# Shaping a minibinder against a Vagococcus DUF2922 protein

Our target is a DUF2922 domain-containing protein from Vagococcus.

Target sequence: MYESISKKLQLIFVNGAGSSNTISPRLFREELTSPEVQSWMDRFCELGLFYSTDKQMPLYTEKKAARIVETKTTEIFNVSKDGDSPELG

Starting binder sequence: SRKFLEELAEEIIEKVKKGELKPEDTFAYVIGGIAYYYYKAYLKDNPNYSLKKAIKSFGMKKQSKSYIKNDSDLGEKLIKLMEIIEELIKVN

Predicted structure:
């Protein structure tokens, strides 16, 4: 039996059309606070770097939300990994 | 470290000018490139980690067609982006 936990940070923004655009960086420190993340997202929006090709509009105009999504996986068996395990007598 | 970020910014600017940076990969390339440089500083002697792999692993989700606006302050904005991302990643 095998158990794993993964974490994803989701930074959710509003684009120039009023729809949502999300950034999910794979690298982030574990002890992020709400004020830090909000400040980060505000400064990211202020850069104005990224635009939509189709609509010629900014992709990240306002912060909307941020969350950490945890996924817990409990593997009951896996033939490939059980076959790779040391032989047990 | 400022010189390191300036070199990455120059690479990104050149790719934008040449049209070599695909619109759908533009965001992933910028963030992945920054992540690669910081991983390289802390993962010396990891020959299997490359800029291409960092770009793929950091932000390779499907994106709307997008681009980086190429105007006169692009380099300055890229440096600021890298500094902001460094704060998010922060490796002491």

Every structure and every effect on binding we discuss is a computed prediction, not a measurement.

## The Phe50 patch and the binder's long loop

Trial 1 puts isoleucine in place of the binder's Phe27 and aspartate in place of Ile68. From what the model says, the pair likely enhances binding. On helix 2, Ile27 keeps the old ring's contacts with target Phe44 and Phe50 but gives up Ile23 and Tyr60. In the long loop, position 68 leaves target Phe50 and only grazes Tyr51, while binder Lys65 settles against target Phe50 and Leu59. We cannot divide the credit, and both mutations enter the parent sequence, the design we build on.

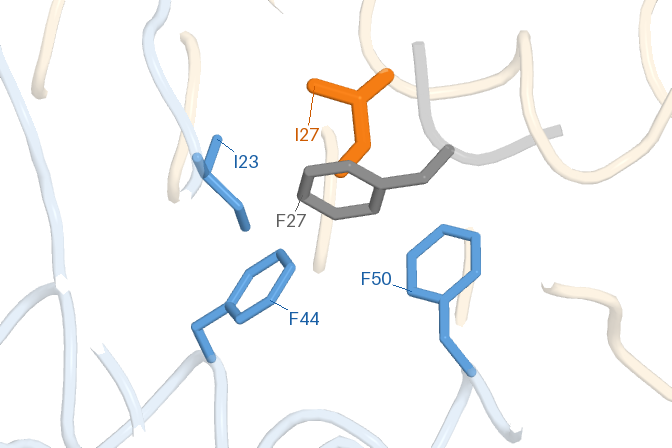
Isoleucine in place of Phe27 beside target Ile23, Phe44 and Phe50, with the old side chain gray, the new one orange and target residues blue. Dashes in these pictures mark polar contacts in a single prediction; a bond that most other predictions lack is treated as absent in the text.

Trial 2, leucine in place of Asp71, is predicted to bind far more loosely than the parent sequence. This loop aspartate has no steady target contact, yet the variant cannot be placed reliably. The contacts don't explain why.

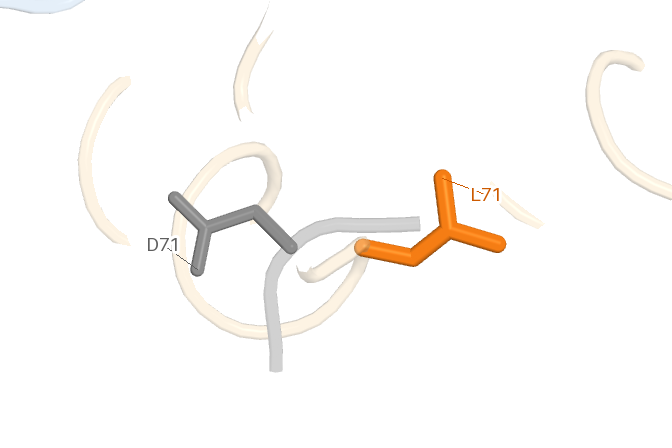
Leucine in place of Asp71, overlaid on the earlier pose, with no target residue close enough to draw.

## Helix 4 and the long loop

Trial 3 tests valine in place of both Ile84 and Leu88, and modelled binding is much weaker. In the parent sequence, Ile84 rests on target Trp40, Arg43 and Leu47, and Leu88 nestles among target Leu9, Pro25, Phe28, Leu32 and Trp40. The variant yields no convincing complex. Valine may be too short to fill these spaces, though either mutation could be responsible.

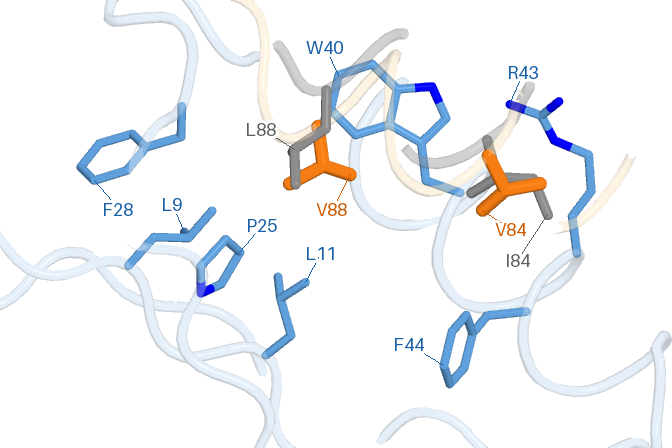
Valine in place of Ile84 and Leu88, with target Leu9, Leu11, Pro25, Phe28, Trp40, Arg43 and Phe44.

In trial 4, the predicted outcome for methionine in place of Asp68 is a large loss. Where aspartate only brushes target Tyr51, methionine lies against Phe50. Meanwhile binder Lys65 loses target Phe50, and binder Ile27 loses target Phe44. A greasy side chain here seems to draw the loop into a less favorable arrangement.

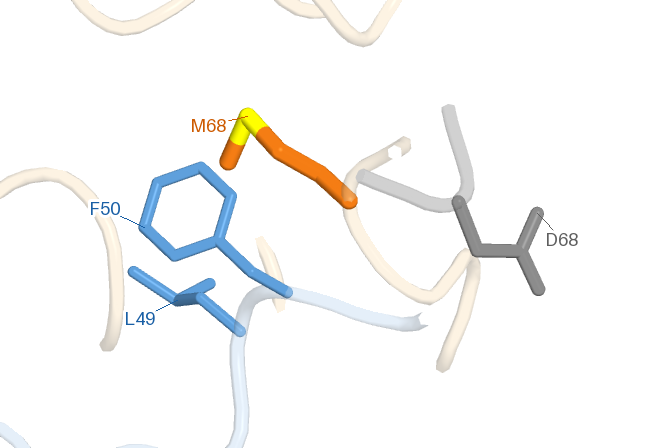
Methionine in place of Asp68, with target Leu49 and Phe50.

If we put arginine in place of Ser64, as trial 5 does, the target is expected to find an essentially unchanged partner. A hydrogen bond from the loop to target Asp54 becomes a salt bridge. Charge pairs near water often add little, which may apply here. We keep serine.

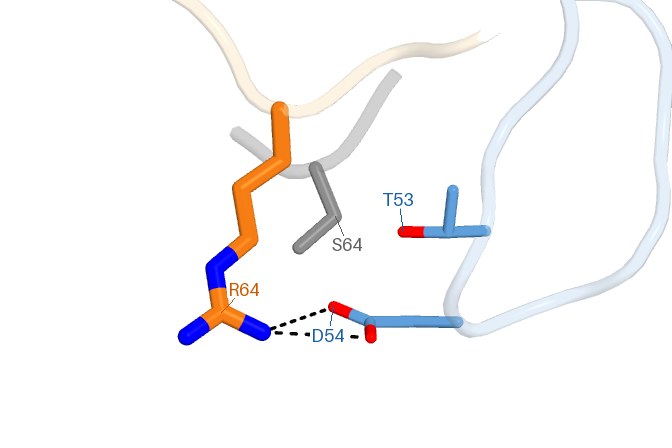
Arginine in place of Ser64, with target Thr53 and Asp54.

Trial 6 brings glutamate in place of Ile85 and arginine in place of Lys90, which the model says likely diminishes binding sharply. Ile85 lightly touches target Trp40, and Lys90 has a backbone hydrogen bond to target Arg29. The variant's position is uncertain. A charge beside that hydrophobic patch is a plausible cause, but it isn't tested alone.

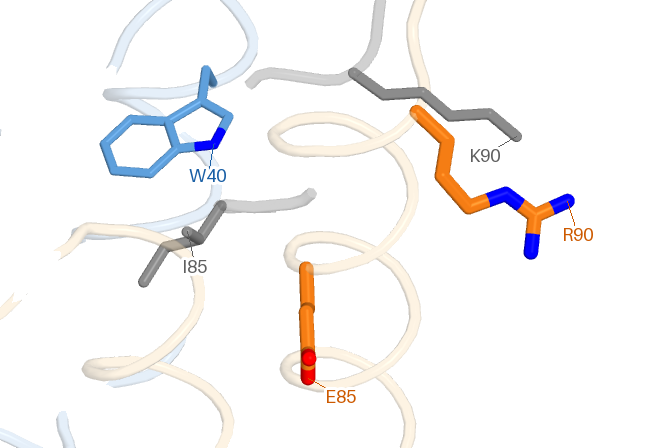
Glutamate in place of Ile85 and arginine in place of Lys90, with target Trp40.

Now trial 7, alanine in place of Lys56 and isoleucine in place of Leu81: by prediction, much looser than the parent sequence. Position 56 loses a faint contact with target Arg26. Position 81 keeps target Leu47 but trades Phe44 for Leu49 and Phe50. Isoleucine branches closer to the backbone than leucine, so shape may matter even when size stays the same.

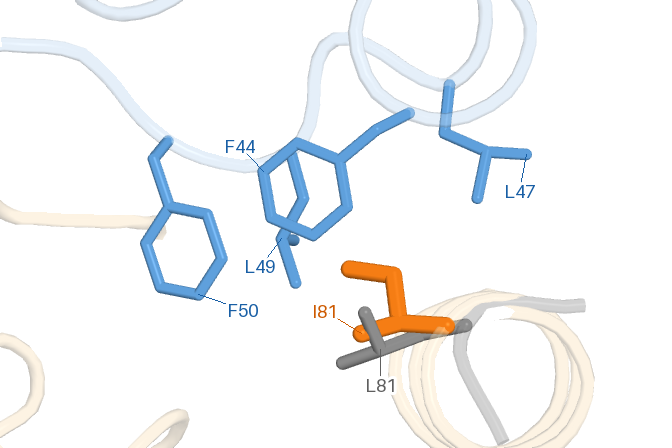
Isoleucine in place of Leu81, with target Phe44, Leu47, Leu49 and Phe50.

Trial 8 assesses lysine in place of Tyr67, and computed binding is far weaker. The loop tyrosine lies across target Leu49 and Phe50, whereas the lysine variant finds no dependable fit. A flexible, charged chain probably covers those hydrophobic residues less well than a ring.

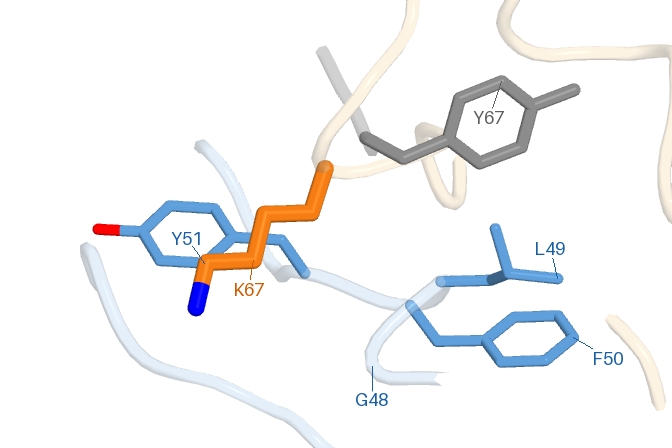
Lysine in place of Tyr67, with target Gly48, Leu49, Phe50 and Tyr51.

For trial 9, glutamine in place of Leu88, the predicted outcome is a heavy loss. Leucine fills the target pocket around Phe28 and Trp40, and with glutamine no trustworthy complex emerges. The two are similar in size, so the likely trouble is burying a polar amide among oily side chains.

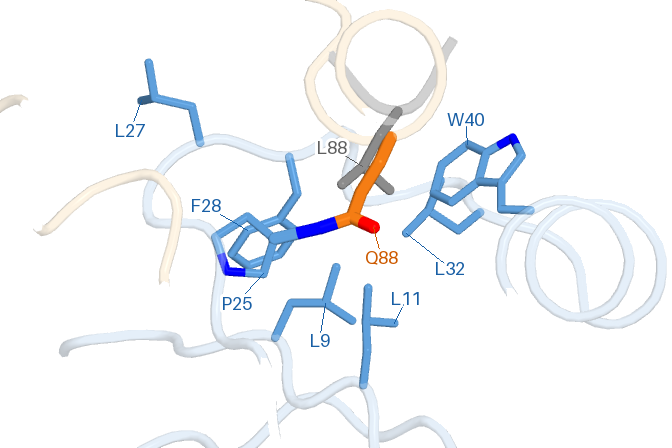
Glutamine in place of Leu88, with target Leu9, Leu11, Pro25, Leu27, Phe28, Leu32 and Trp40.

## Along the target from Thr22 to Arg29

With phenylalanine in place of Pro23 and glutamate in place of Met60, trial 10 is expected to give the target a far looser partner. Binder Pro23, on helix 2, just reaches target Phe50, and Met60 has no steady contact at this stage. The variant cannot be positioned with confidence, and these sparse contacts leave the cause open.

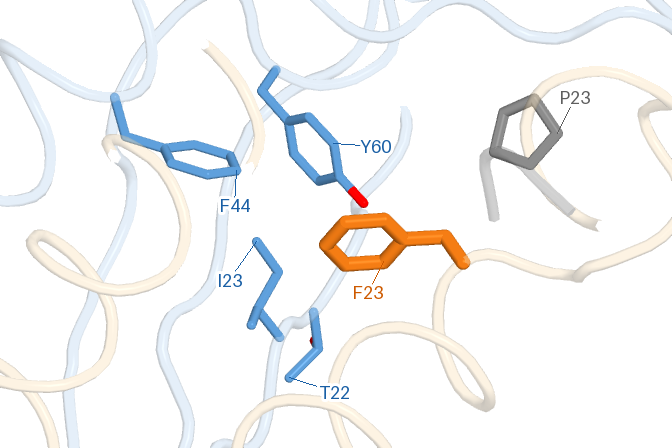
Phenylalanine in place of Pro23, overlaid on the earlier pose, with target Thr22, Ile23, Phe44 and Tyr60.

Trial 11 puts asparagine in place of Ala28 and glutamate in place of Ser57. According to the model, this likely enhances binding. Neither position changes its own contacts: 28 has no steady partner, and 57 still skims target Arg26.

Look instead at the neighbors. Binder Gly59 gains a backbone hydrogen bond to target Arg26, and binder Met60 now lies on target Ser24 and Pro25, although binder Ile31 lets go of that proline. The benefit may therefore be indirect, through a reseated loop. Both mutations join the parent sequence.

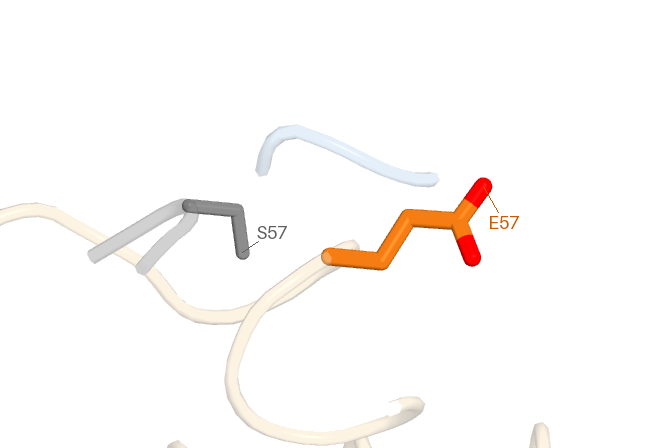
Glutamate in place of Ser57, with no target residue close enough to draw.

Trial 12, aspartate in place of Glu24, is predicted to be much looser than this new parent sequence. Neither side chain holds a steady target contact, so the contacts offer no explanation. Aspartate generally suits helices less well and might unsettle helix 2.

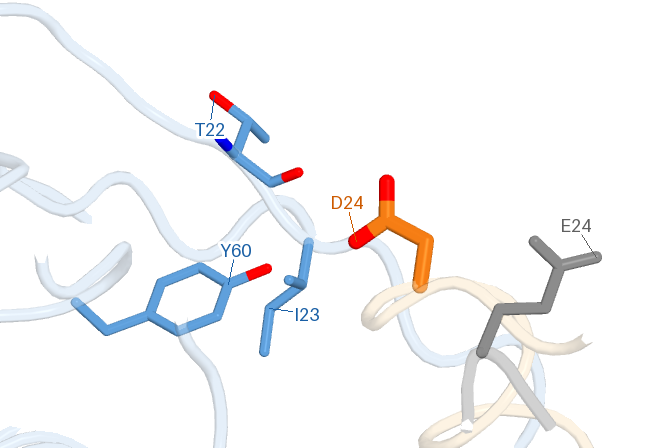
Aspartate in place of Glu24, with target Thr22, Ile23 and Tyr60.

Trial 13 examines methionine in place of Ile27 with glycine in place of Leu78, and modelled binding is far weaker. Ile27 sits on target Phe44 and Phe50, while Leu78 only brushes target Leu49. The variant has no reliable placement. Glycine could destabilize helix 4, methionine could fit poorly, or both.

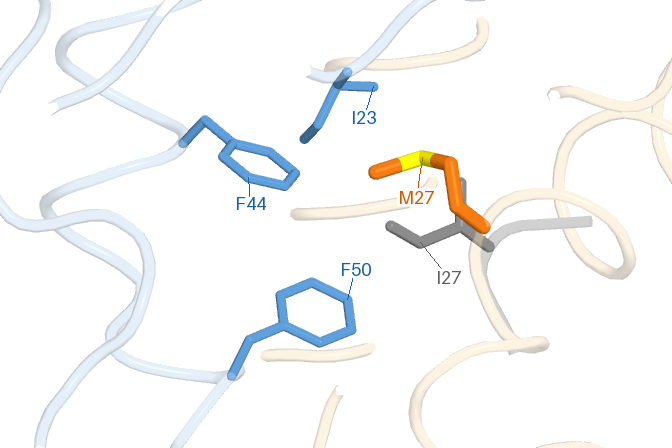
Methionine in place of Ile27, with target Ile23, Phe44 and Phe50.

In trial 14, the computed outcome for proline in place of Met60 and threonine in place of Ser66 is a large loss. Threonine preserves serine's packing and backbone hydrogen bond with target Tyr51, and adds target Thr53. But where methionine covers target Ile23, Ser24 and Pro25, proline scarcely reaches Ser24. That makes the short, rigid proline the likelier cause.

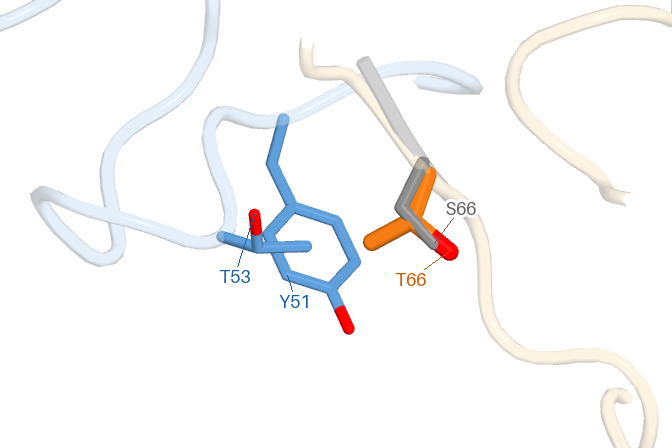
Threonine in place of Ser66, with target Tyr51 and Thr53.

If we put leucine in place of Ile27 and valine in place of Asp68, as in trial 15, the target is predicted to find a much looser partner. Leucine adds target Ile23 to Phe44 and Phe50, and position 68 moves from grazing target Tyr51 onto Phe50. However, binder Lys65 loses target Phe50 and Leu59, and binder Gln63 loses its hydrogen bond to target Thr22. This echoes trial 4 and suggests that a hydrophobic residue at 68 competes with Lys65.

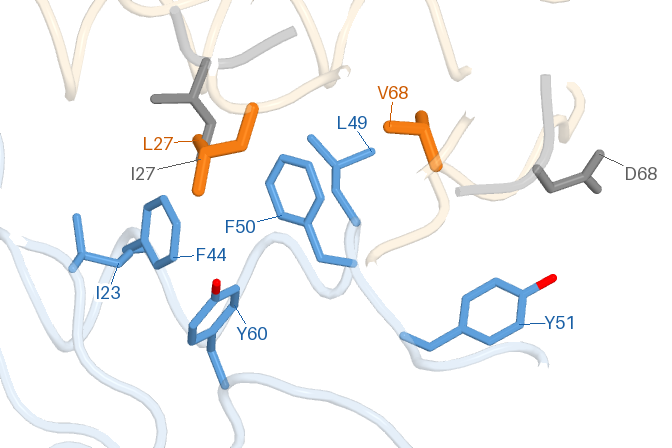
Leucine in place of Ile27 and valine in place of Asp68, with target Ile23, Phe44, Leu49, Phe50, Tyr51 and Tyr60.

Trial 16 puts leucine in place of Lys90, just beyond helix 4, and the model says it likely enhances binding. The backbone hydrogen bond to target Arg29 is unchanged, so the contacts don't account for the gain. Removing a positive charge near that arginine may ease repulsion. We keep the leucine.

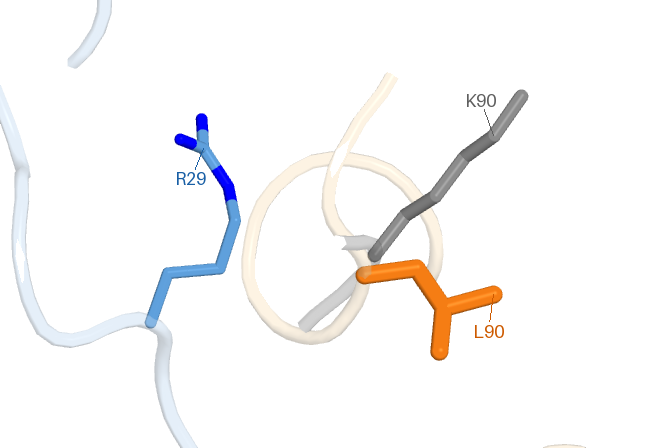
Leucine in place of Lys90, with target Arg29.

## The whole interface

The best design comes from trial 16 and is predicted to bind far better than the start. It carries Ile27, Asn28, Glu57, Asp68 and Leu90.

Final binder sequence: SRKFLEELAEEIIEKVKKGELKPEDTINYVIGGIAYYYYKAYLKDNPNYSLKKAIKEFGMKKQSKSYDKNDSDLGEKLIKLMEIIEELILVN

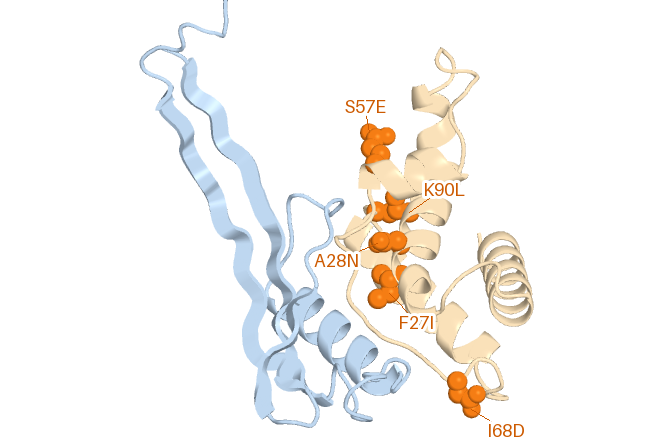
The final complex, with the target pale blue, the binder pale orange and side chains that differ from the start as orange spheres.

So what does this target want? The predictions favor closely fitted hydrophobic side chains on binder helix 4: leucine at 88 in the target's Phe28 and Trp40 pocket and, on evidence from paired mutations, isoleucine at 84 and leucine at 81. Around target Phe50, they favor a binder with Ile27, an aromatic Tyr67, and an Asp68 that seems to leave room for Lys65. Binder Met60 covers target Ile23 through Pro25, backbone hydrogen bonds reach target Arg26, Arg29 and Tyr51, and leucine is preferred to lysine at binder position 90.

The predictions argue against a polar residue at 88, lysine at 67, hydrophobic residues at 68 and, less certainly, proline at 60 or shorter side chains along helix 4. They also favor keeping the binder's Glu24 and Asp71, a reminder that a residue can matter without steadily touching the target.